# Shaping an antibody to the strands and helices of TFB5

How can an antibody grip a surface that mixes exposed backbone, greasy side chains and scattered charges? The target here is a fungal TFB5, a subunit of general transcription and DNA repair factor IIH. Its strands offer hydrogen bonds that demand precise alignment, while its helices place nonpolar groups beside charged ones that are costly to strip of water.

Every structure and outcome below comes from computer prediction of the complex, with nothing measured.

Target sequence: MVKAVKGVVVECDSSVKMIILGLNEKGQFIIEDLDETHVFVDASCVDQLRLDIDEILNENTYKVEESK

Starting antibody Fv: VH: DVQLVESGGGLVQPGGSRKLSCAASGFTFSDYDMHWVRQAPEMGLEWVAYIKTDGKNKYYGDTVKGRFTISRDNPKNTLFLQMTSLRSEDTAMYYCARDDNVDIRKPIGMGYWGQGTSVTVSS VL: NIMLTQSPSSLAVSAGERVTMSCKSTQSDPGIRVVNLPIAWYQQKPGQSPKLLIYWTSNRYSGVPDRFTGSGSGTDFTLTINSVQPEDLAVYYCHQAVVPQTFGGGTKLEIK

The predicted pose of the binder on its target:
């Protein structure tokens, strides 16, 4: 039985949507897949979702260490 | 009648620790998510922490993350806030609040609040 | 993170007047935008704990007089008091429930 969970609609472009679908395979934060640019997710998970998306989108943003 | 009573506040030194309690009565405590919200003197409200009914899913405001721990003892109808590494900025009235959300698509919010317990962090 | 900006920061009106106060949201994170923010309004009278007035933008909480109305959509939200009473002296806060949850800075209402 689902206990009351606050859900929100997240808007994104289609490429970010694919990232979100991939992340959901382990986290299961999606309540309902709405359309190509919208998904209904657990409101408590949005912060972590943003961090995970940002990490993926910026994976080569900084080169901190160079090999010899 | 729904009642929330905070306790455990008082004067504490910077870097110190303090555990706040919130005793709940008049409702089935284990059915409701719970919050801590604080208010510094002459300031606005700041959301501090949130815990889901099972006591496992916990969420924190950025200013307290890593220093504060929310917990609950459902059999004893009690909510807790363990505070560590206290700073002067943590000086506030601390409220516990019940999350009344029973509809996933139409969240209600914090319908019941305690009277608060005061924490003063003074050098 | 989602920030809430309330305006005005304070105002004073005579009893019986209509009051409107604003809450505006901004989201700075790239990639996603929350489009149906769960906005609530809280009233805090001097020396008291906050009380829930309005949830989900426009729904009055139990026991709240019908002179309090909420409205808005997208990023712009409004609390209106249609005929202000002396007991409405309070600070009014908007709130959003996406983690990390946030309150606006408040609007202080005084009665002349």
């Amino acid at each position: 039985m689902v206990k009351a969970v606050k859900g929100v609609v997240v808007e994104c472009d289609s490429s970010v949507k694919m990232i979100i679908l991939g992340l959901n395979e382990k986290g299961q934060f999606i309540i309902e897949d709405l359309d190509e640019t919208h998904v209904f997710v657990d409101a408590s998970c949005v912060d972590q979702l943003r961090l995970d998306i940002d990490e993926i989108l910026n994976e080569n943003t900084y080169k901190v260490e160079e090999s010899k | 009648d729904v009642q929330l009573v905070e306790s455990g506040g008082g004067l504490v030194q910077p870097g110190g620790s303090r555990k706040l309690s919130c005793a709940a009565s008049g409702f089935t405590f284990s059915d409701y998510d719970m919050h801590w919200v604080r208010q510094a003197p002459e300031m606005g409200l700041e959301w501090v922490a949130y815990i889901k009914t099972d006591g496992k899913n916990k969420y924190y405001g950025d200013t307290v993350k890593g220093r504060f721990t929310i917990s609950r003892d459902n059999p004893k109808n009690t909510l807790f806030l363990q505070m560590t590494s206290l700073r002067s900025e943590d000086t506030a009235m601390y409220y516990c609040a019940r999350d009344d959300n029973v509809d996933i698509r139409k969240p209600i919010g914090m319908g019941y609040w305690g009277q608060g317990t005061s924490v003063t962090v003074s050098s | 993170n989602i920030m809430l900006t309330q305006s005005p920061s304070s105002l004073a009106v005579s009893a019986g007047e209509r009051v409107t106060m604003s809450c505006k949201s901004t989201q700075s994170d790239p990639g996603i935008r929350v489009v149906n923010l769960p906005i609530a309004w809280y009233q805090q009278k001097p020396g008291q704990s906050p009380k829930l007035l309005i949830y989900w933008t426009s729904n009055r909480y139990s026991g709240v007089p019908d002179r309090f109305t909420g409205s808005g959509s997208g990023t712009d939200f409004t609390l209106t008091i249609n005929s202000v009473q002396p007991e409405d002296l309070a600070v009014y806060y908007c709130h959003q429930a996406v983690v990390p949850q946030t309150f606006g800075g408040g609007t202080k209402l005084e009665i002349k």

Numbering runs sequentially along each chain. Antibody residues are marked heavy or light, and each variant is made from, and compared with, the running best.

## 1. What does heavy I104L do in CDR-H3?

Result: The mutation is predicted to be harmless. Isoleucine packs against target V5 and I31 and shares a backbone hydrogen bond with G7. Leucine keeps only the V5 contact, yet the losses carry no clear cost. The starting design remains the running best.

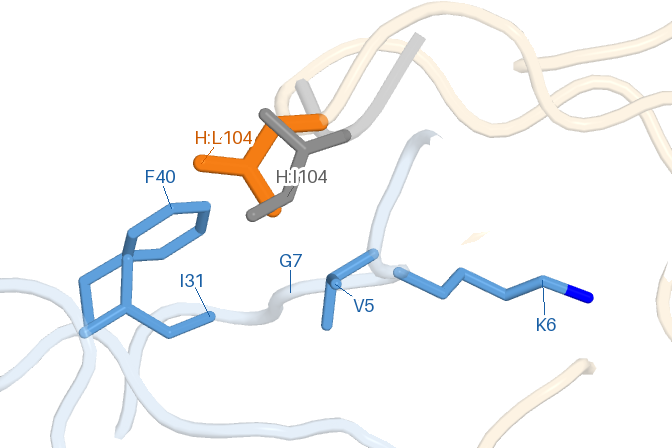
Heavy I104L near target V5, G7 and I31, with the old side chain gray, the new one orange and target residues blue. The close-ups each come from a single predicted structure, whose polar contacts are dashed; the text counts only contacts that most of the models share.

## 2. How do light D29W and P38F fare together?

Result: Computed binding goes up, and the pair is carried forward. In CDR-L1, light W29 gives up aspartate's salt bridge to target R50 but still lies against that arginine and reaches V46. Light F38 covers target V8, as proline did.

Broader nonpolar surfaces may outweigh the lost charge pair, though neither mutation can be credited alone. Elsewhere, heavy I104 loses its bond to target G7, heavy R105 leaves F40, and light I32 leaves I53.

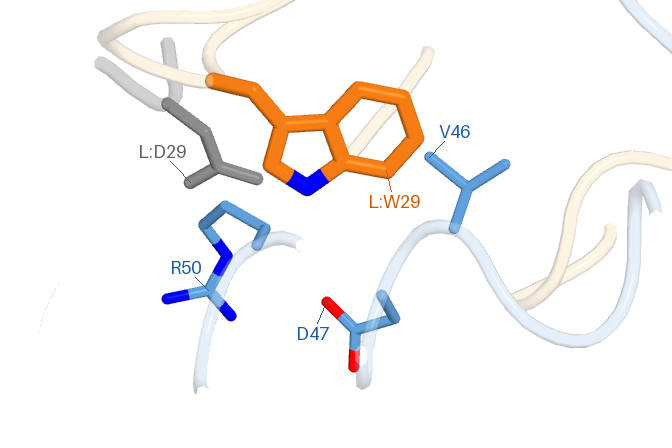
Light D29W beside target V46, D47 and R50.

## 3. What follows from heavy Y32F?

Result: Computed binding holds level, and the mutation is not kept. Neither ring at this CDR-H1 position makes lasting contact with the target, so the hydroxyl probably has little to contribute here.

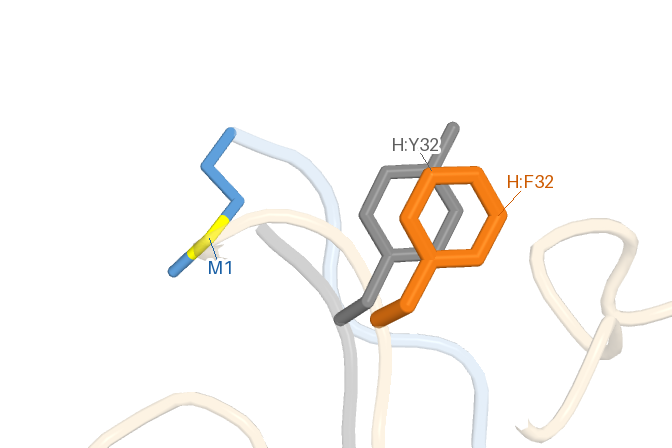
Heavy Y32F with target M1.

## 4. What happens with heavy Y59F?

Result: The variant performs much like the running best in silico, and tyrosine stays. Both rings rest against target S44 from CDR-H2, suggesting that this packing does not need the hydroxyl.

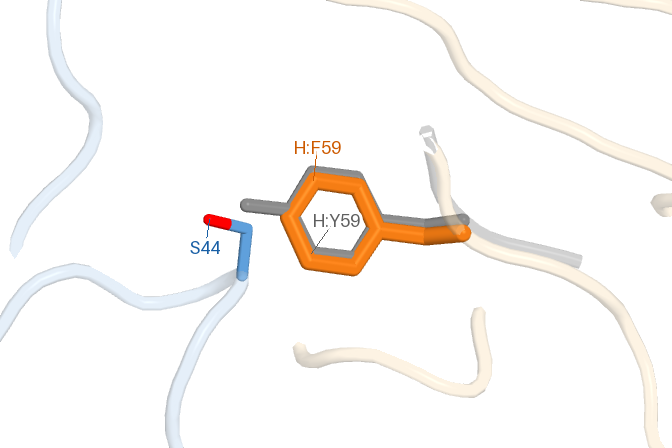
Heavy Y59F beside target S44.

## 5. How does the complex respond to light V34G?

Result: The mutation is predicted to destabilize it severely and is dropped. Valine sits against target V8, between CDR-L1 residues that hydrogen-bond to the target's strand. With glycine, no reliable binding arrangement emerges. Removing the side chain plausibly both sacrifices packing and loosens the backbone that aligns those bonds.

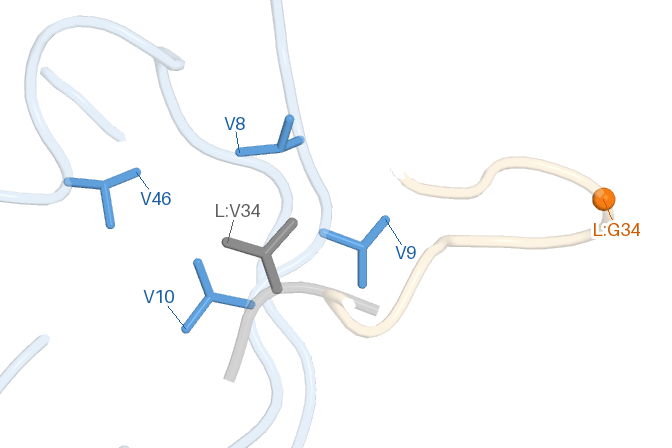
Light V34G laid onto the earlier design's pose, near target V8, V9 and V10.

## 6. What is the effect of light R33V?

Result: It is predicted to be harmless, without displacing the running best. Valine loses arginine's salt bridge to target E11 but preserves the backbone hydrogen bond to the same residue, while light I32 picks up target L49. The charge pair appears dispensable.

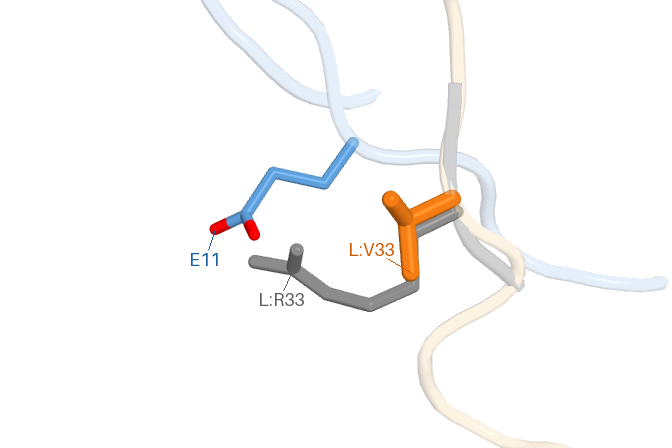
Light R33V beside target E11.

## 7. Where does heavy V102A lead?

Result: Computed binding is essentially unchanged, so valine stays. This CDR-H3 side chain only grazes target M1, V2 and A4, and alanine merely brushes K3, so there seems little packing to lose. A salt bridge from heavy framework K65 to target D47 also disappears without evident cost.

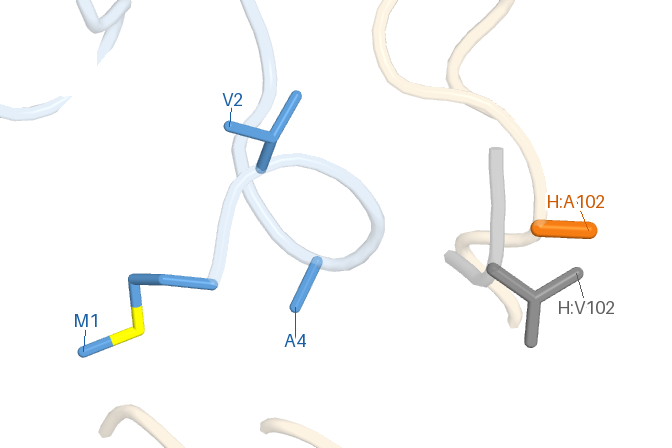
Heavy V102A near target M1, V2 and A4.

## 8. What does heavy N101W bring?

Result: The variant underperforms in silico and is set aside. Tryptophan retains packing on target K6 but lacks asparagine's hydrogen bond to the A4 backbone. Heavy D33 and Y50 gain polar contacts with K6, while heavy P107 loses its hold there. A compact amide probably suits this spot in CDR-H3 better than a bulky ring.

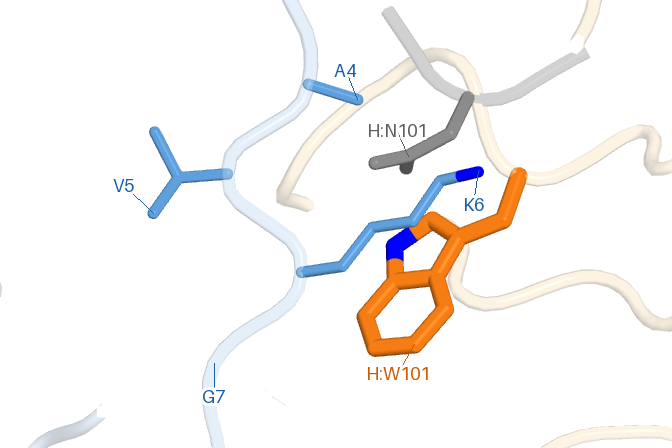
Heavy N101W beside target A4, V5 and K6.

## 9. How does heavy Y59L compare?

Result: Computed binding goes down sharply, and tyrosine is retained. Leucine still touches target S44, so the contacts do not explain the fall. Since phenylalanine is tolerated, a flat aromatic ring may provide a fit or local support that a branched chain cannot.

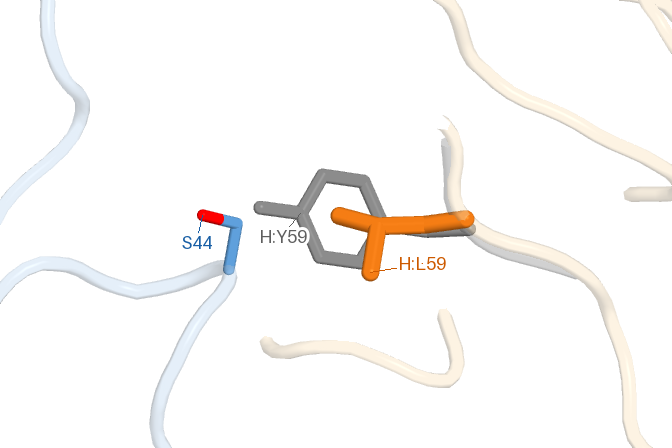
Heavy Y59L beside target S44.

## 10. What comes of heavy I108V?

Result: The mutation is predicted to be neutral and is not adopted. Isoleucine forms a hydrogen bond to target K6 through its backbone, whereas valine hardly reaches K6. That CDR-H3 contact seems to add little.

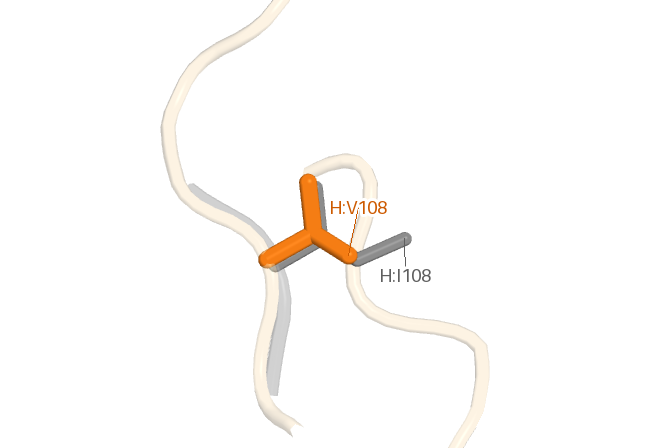
Heavy I108V, with no target residue close enough to draw.

## 11. What does light G31Y change?

Result: It is predicted to stabilize the complex and joins the running best. Glycine only skims target E11, C12 and V16. Tyrosine extends from CDR-L1 onto V16, I53 and L57, a nonpolar patch on the target's helices. Shielding that patch from water is the likely source of the gain.

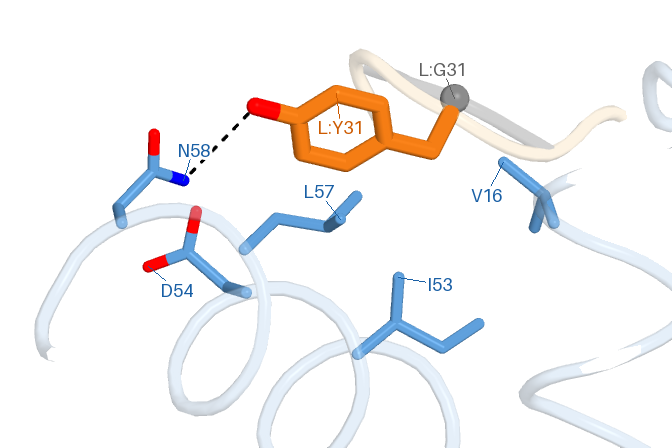
Light G31Y with target V16, I53 and L57.

## 12. How does heavy I104T perform?

Result: The variant outperforms the running best in silico and replaces it. By this stage, isoleucine makes only glancing contact with target A4 and V5. Threonine hydrogen-bonds to the V5 backbone, packs against V5, I31 and F40, and restores the backbone bond with G7.

Its smaller size and hydroxyl may let the loop settle against the strand, an advantage that leucine would not offer.

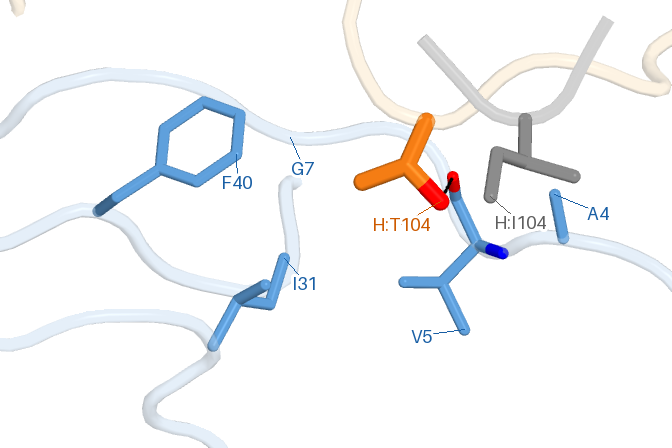
Heavy I104T near target V5, G7, I31 and F40, with the old binder laid onto the new pose.

## 13. What happens with light R33Y?

Result: The mutation is predicted to be very harmful and is discarded. Arginine holds target E11 by a backbone bond and a salt bridge, but tyrosine yields no dependable pose. Valine's earlier tolerance suggests that the ring, more than the missing charge, is the trouble.

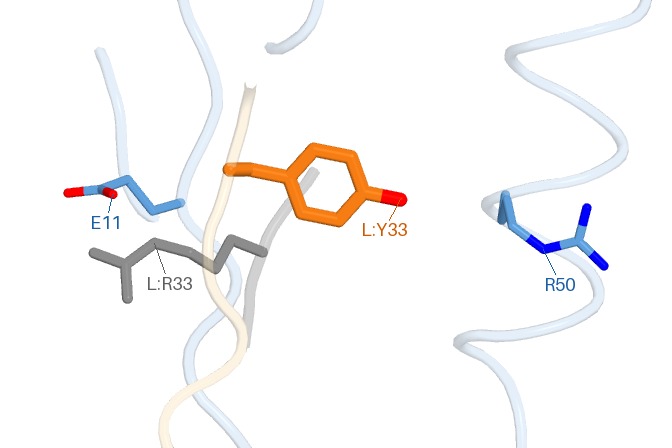
Light R33Y laid onto the earlier design's pose, near target E11 and R50.

## 14. What about heavy R105Y with light R33Y?

Result: Computed binding drops steeply, and neither mutation is kept. Heavy R105 pairs with target E32 and lies against F40, while light R33 engages E11. The variant cannot be placed on the target with confidence. Because light R33Y does similar damage alone, the effect of heavy R105Y remains unknown.

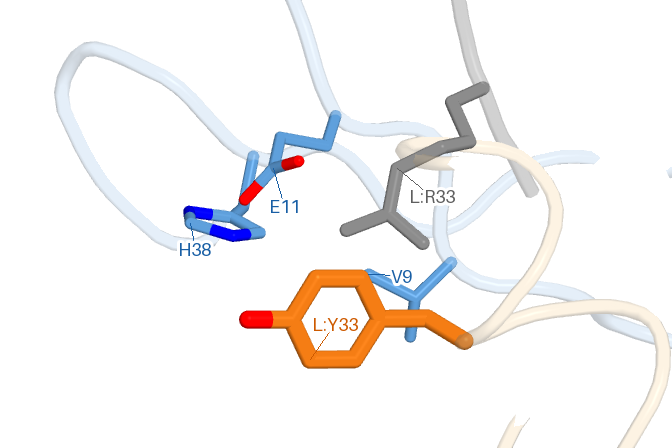
Light R33Y from the double mutant, laid onto the earlier design's pose near target V9, E11 and H38.

## 15. How does light R33F fare?

Result: It is predicted to destabilize the complex greatly, so arginine stays. Phenylalanine gives up both bonds to target E11 and nestles among V10, C12, V46, L49, R50 and I53. The pose shifts: the heavy chain gains contacts with target M1, K3 and A4, but heavy K52 and Y59 lose their polar links to D42 and S44.

The ring seems to find nonpolar packing at the expense of the wider interface's alignment.

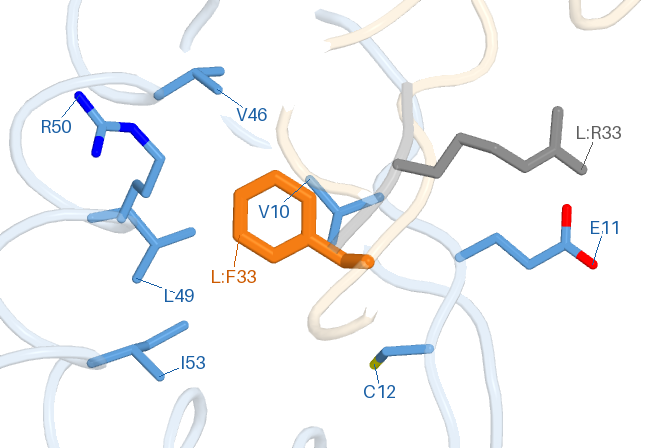
Light R33F among target V10, E11, C12, V46, L49, R50 and I53.

## 16. What do heavy Y32F and light R33F do together?

Result: The pair underperforms by a wide margin in silico and is dropped. Light F33 again trades target E11 for the nonpolar pocket, shifting the pose, and heavy T104 loses its hold on V5. Heavy Y32 now packs on target K3, a contact that phenylalanine lacks. Light R33F probably accounts for most of the fall, given its effect alone.

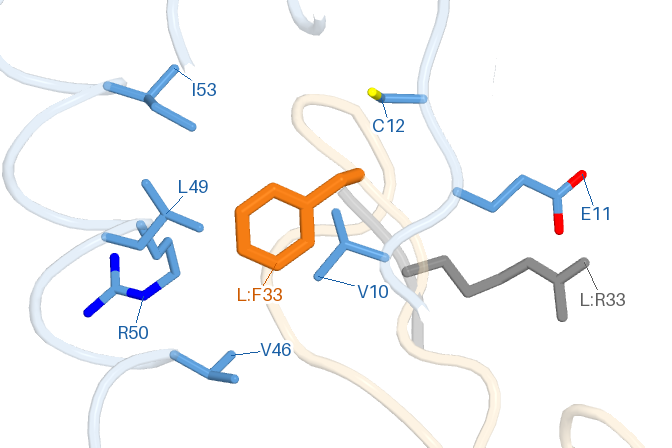
Light R33F from the double mutant, near target V10, E11, L49 and I53.

## 17. What is the effect of heavy K52N?

Result: Computed binding barely moves, and lysine stays. Asparagine in CDR-H2 loses lysine's salt bridge to target D42 and hydrogen bond to S44, and heavy Y59 also loses its bond to S44. New contacts from light W29 to target D47 and light P30 to R50 may compensate.

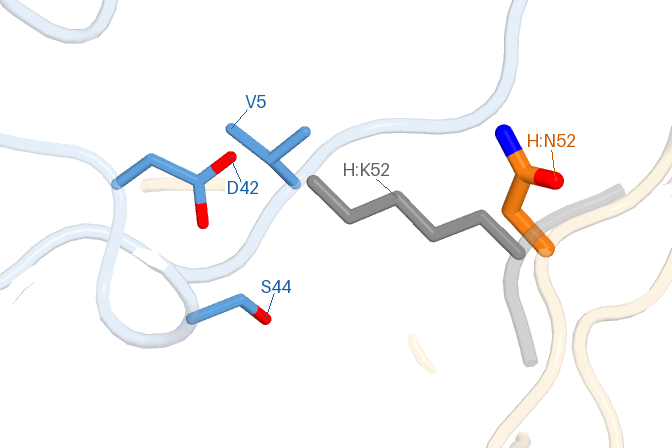
Heavy K52N near target D42 and S44.

## 18. How do light R33K and A97E fare together?

Result: The pair is predicted to be harmless but is not carried forward. Lysine keeps the backbone bond to target E11 without the salt bridge. In CDR-L3, glutamate packs against and pairs with target K6, which alanine scarcely touches. The changes could offset each other, or both could matter little.

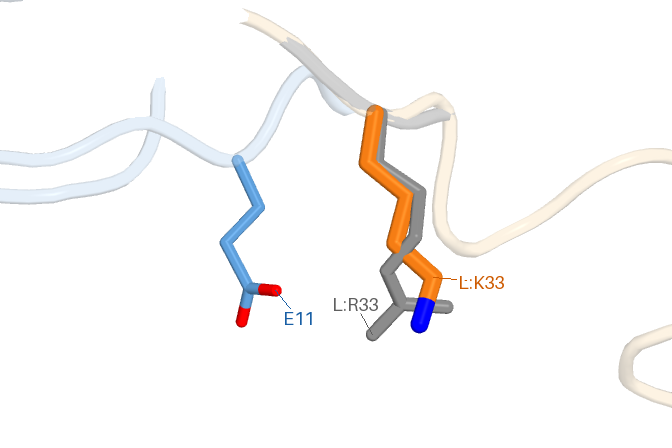
Light R33K beside target E11.

## Which design comes out on top?

Variant 12, carrying light D29W, G31Y and P38F with heavy I104T, is the overall best. It far outperforms the start in silico, and its interface is modelled with confidence.

Final sequence: VH: DVQLVESGGGLVQPGGSRKLSCAASGFTFSDYDMHWVRQAPEMGLEWVAYIKTDGKNKYYGDTVKGRFTISRDNPKNTLFLQMTSLRSEDTAMYYCARDDNVDTRKPIGMGYWGQGTSVTVSS VL: NIMLTQSPSSLAVSAGERVTMSCKSTQSWPYIRVVNLFIAWYQQKPGQSPKLLIYWTSNRYSGVPDRFTGSGSGTDFTLTINSVQPEDLAVYYCHQAVVPQTFGGGTKLEIK

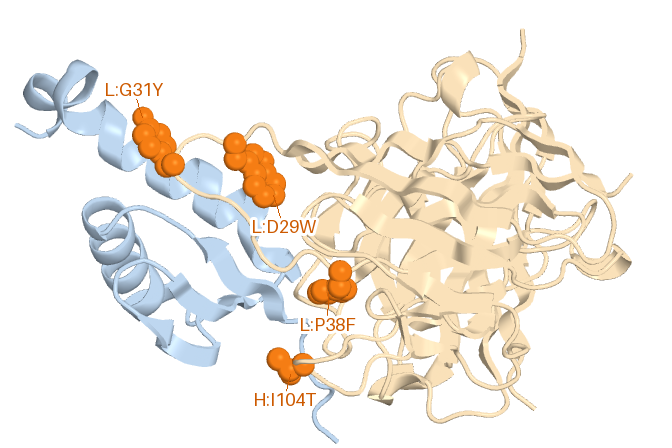
The final complex, with the target pale blue, the binder pale orange and the mutated side chains as orange spheres.

## What does this target want from a binder?

The predictions favor backbone pairing with the target's first strand, surrounded by nonpolar packing. Light R33 and V35 bond to target E11 and V9, with light V34 covering V8 between them. Heavy T104 bonds to target V5 and G7, where a small hydroxyl-bearing side chain is preferred, and heavy N101 offers a compact amide to the nearby backbone.

Aromatic rings are favored at light 31, against target V16, I53 and L57, and at heavy 59, against S44. Light W29 and F38, over target R50 and V8, are supported only as a pair. The salt bridges to target E11 and D42 appear replaceable.

The predictions argue against glycine at light 34, leucine at heavy 59, tryptophan at heavy 101, and tyrosine or phenylalanine at light 33. They favor added bulk where it covers a nonpolar patch and leaves the strand pairing intact.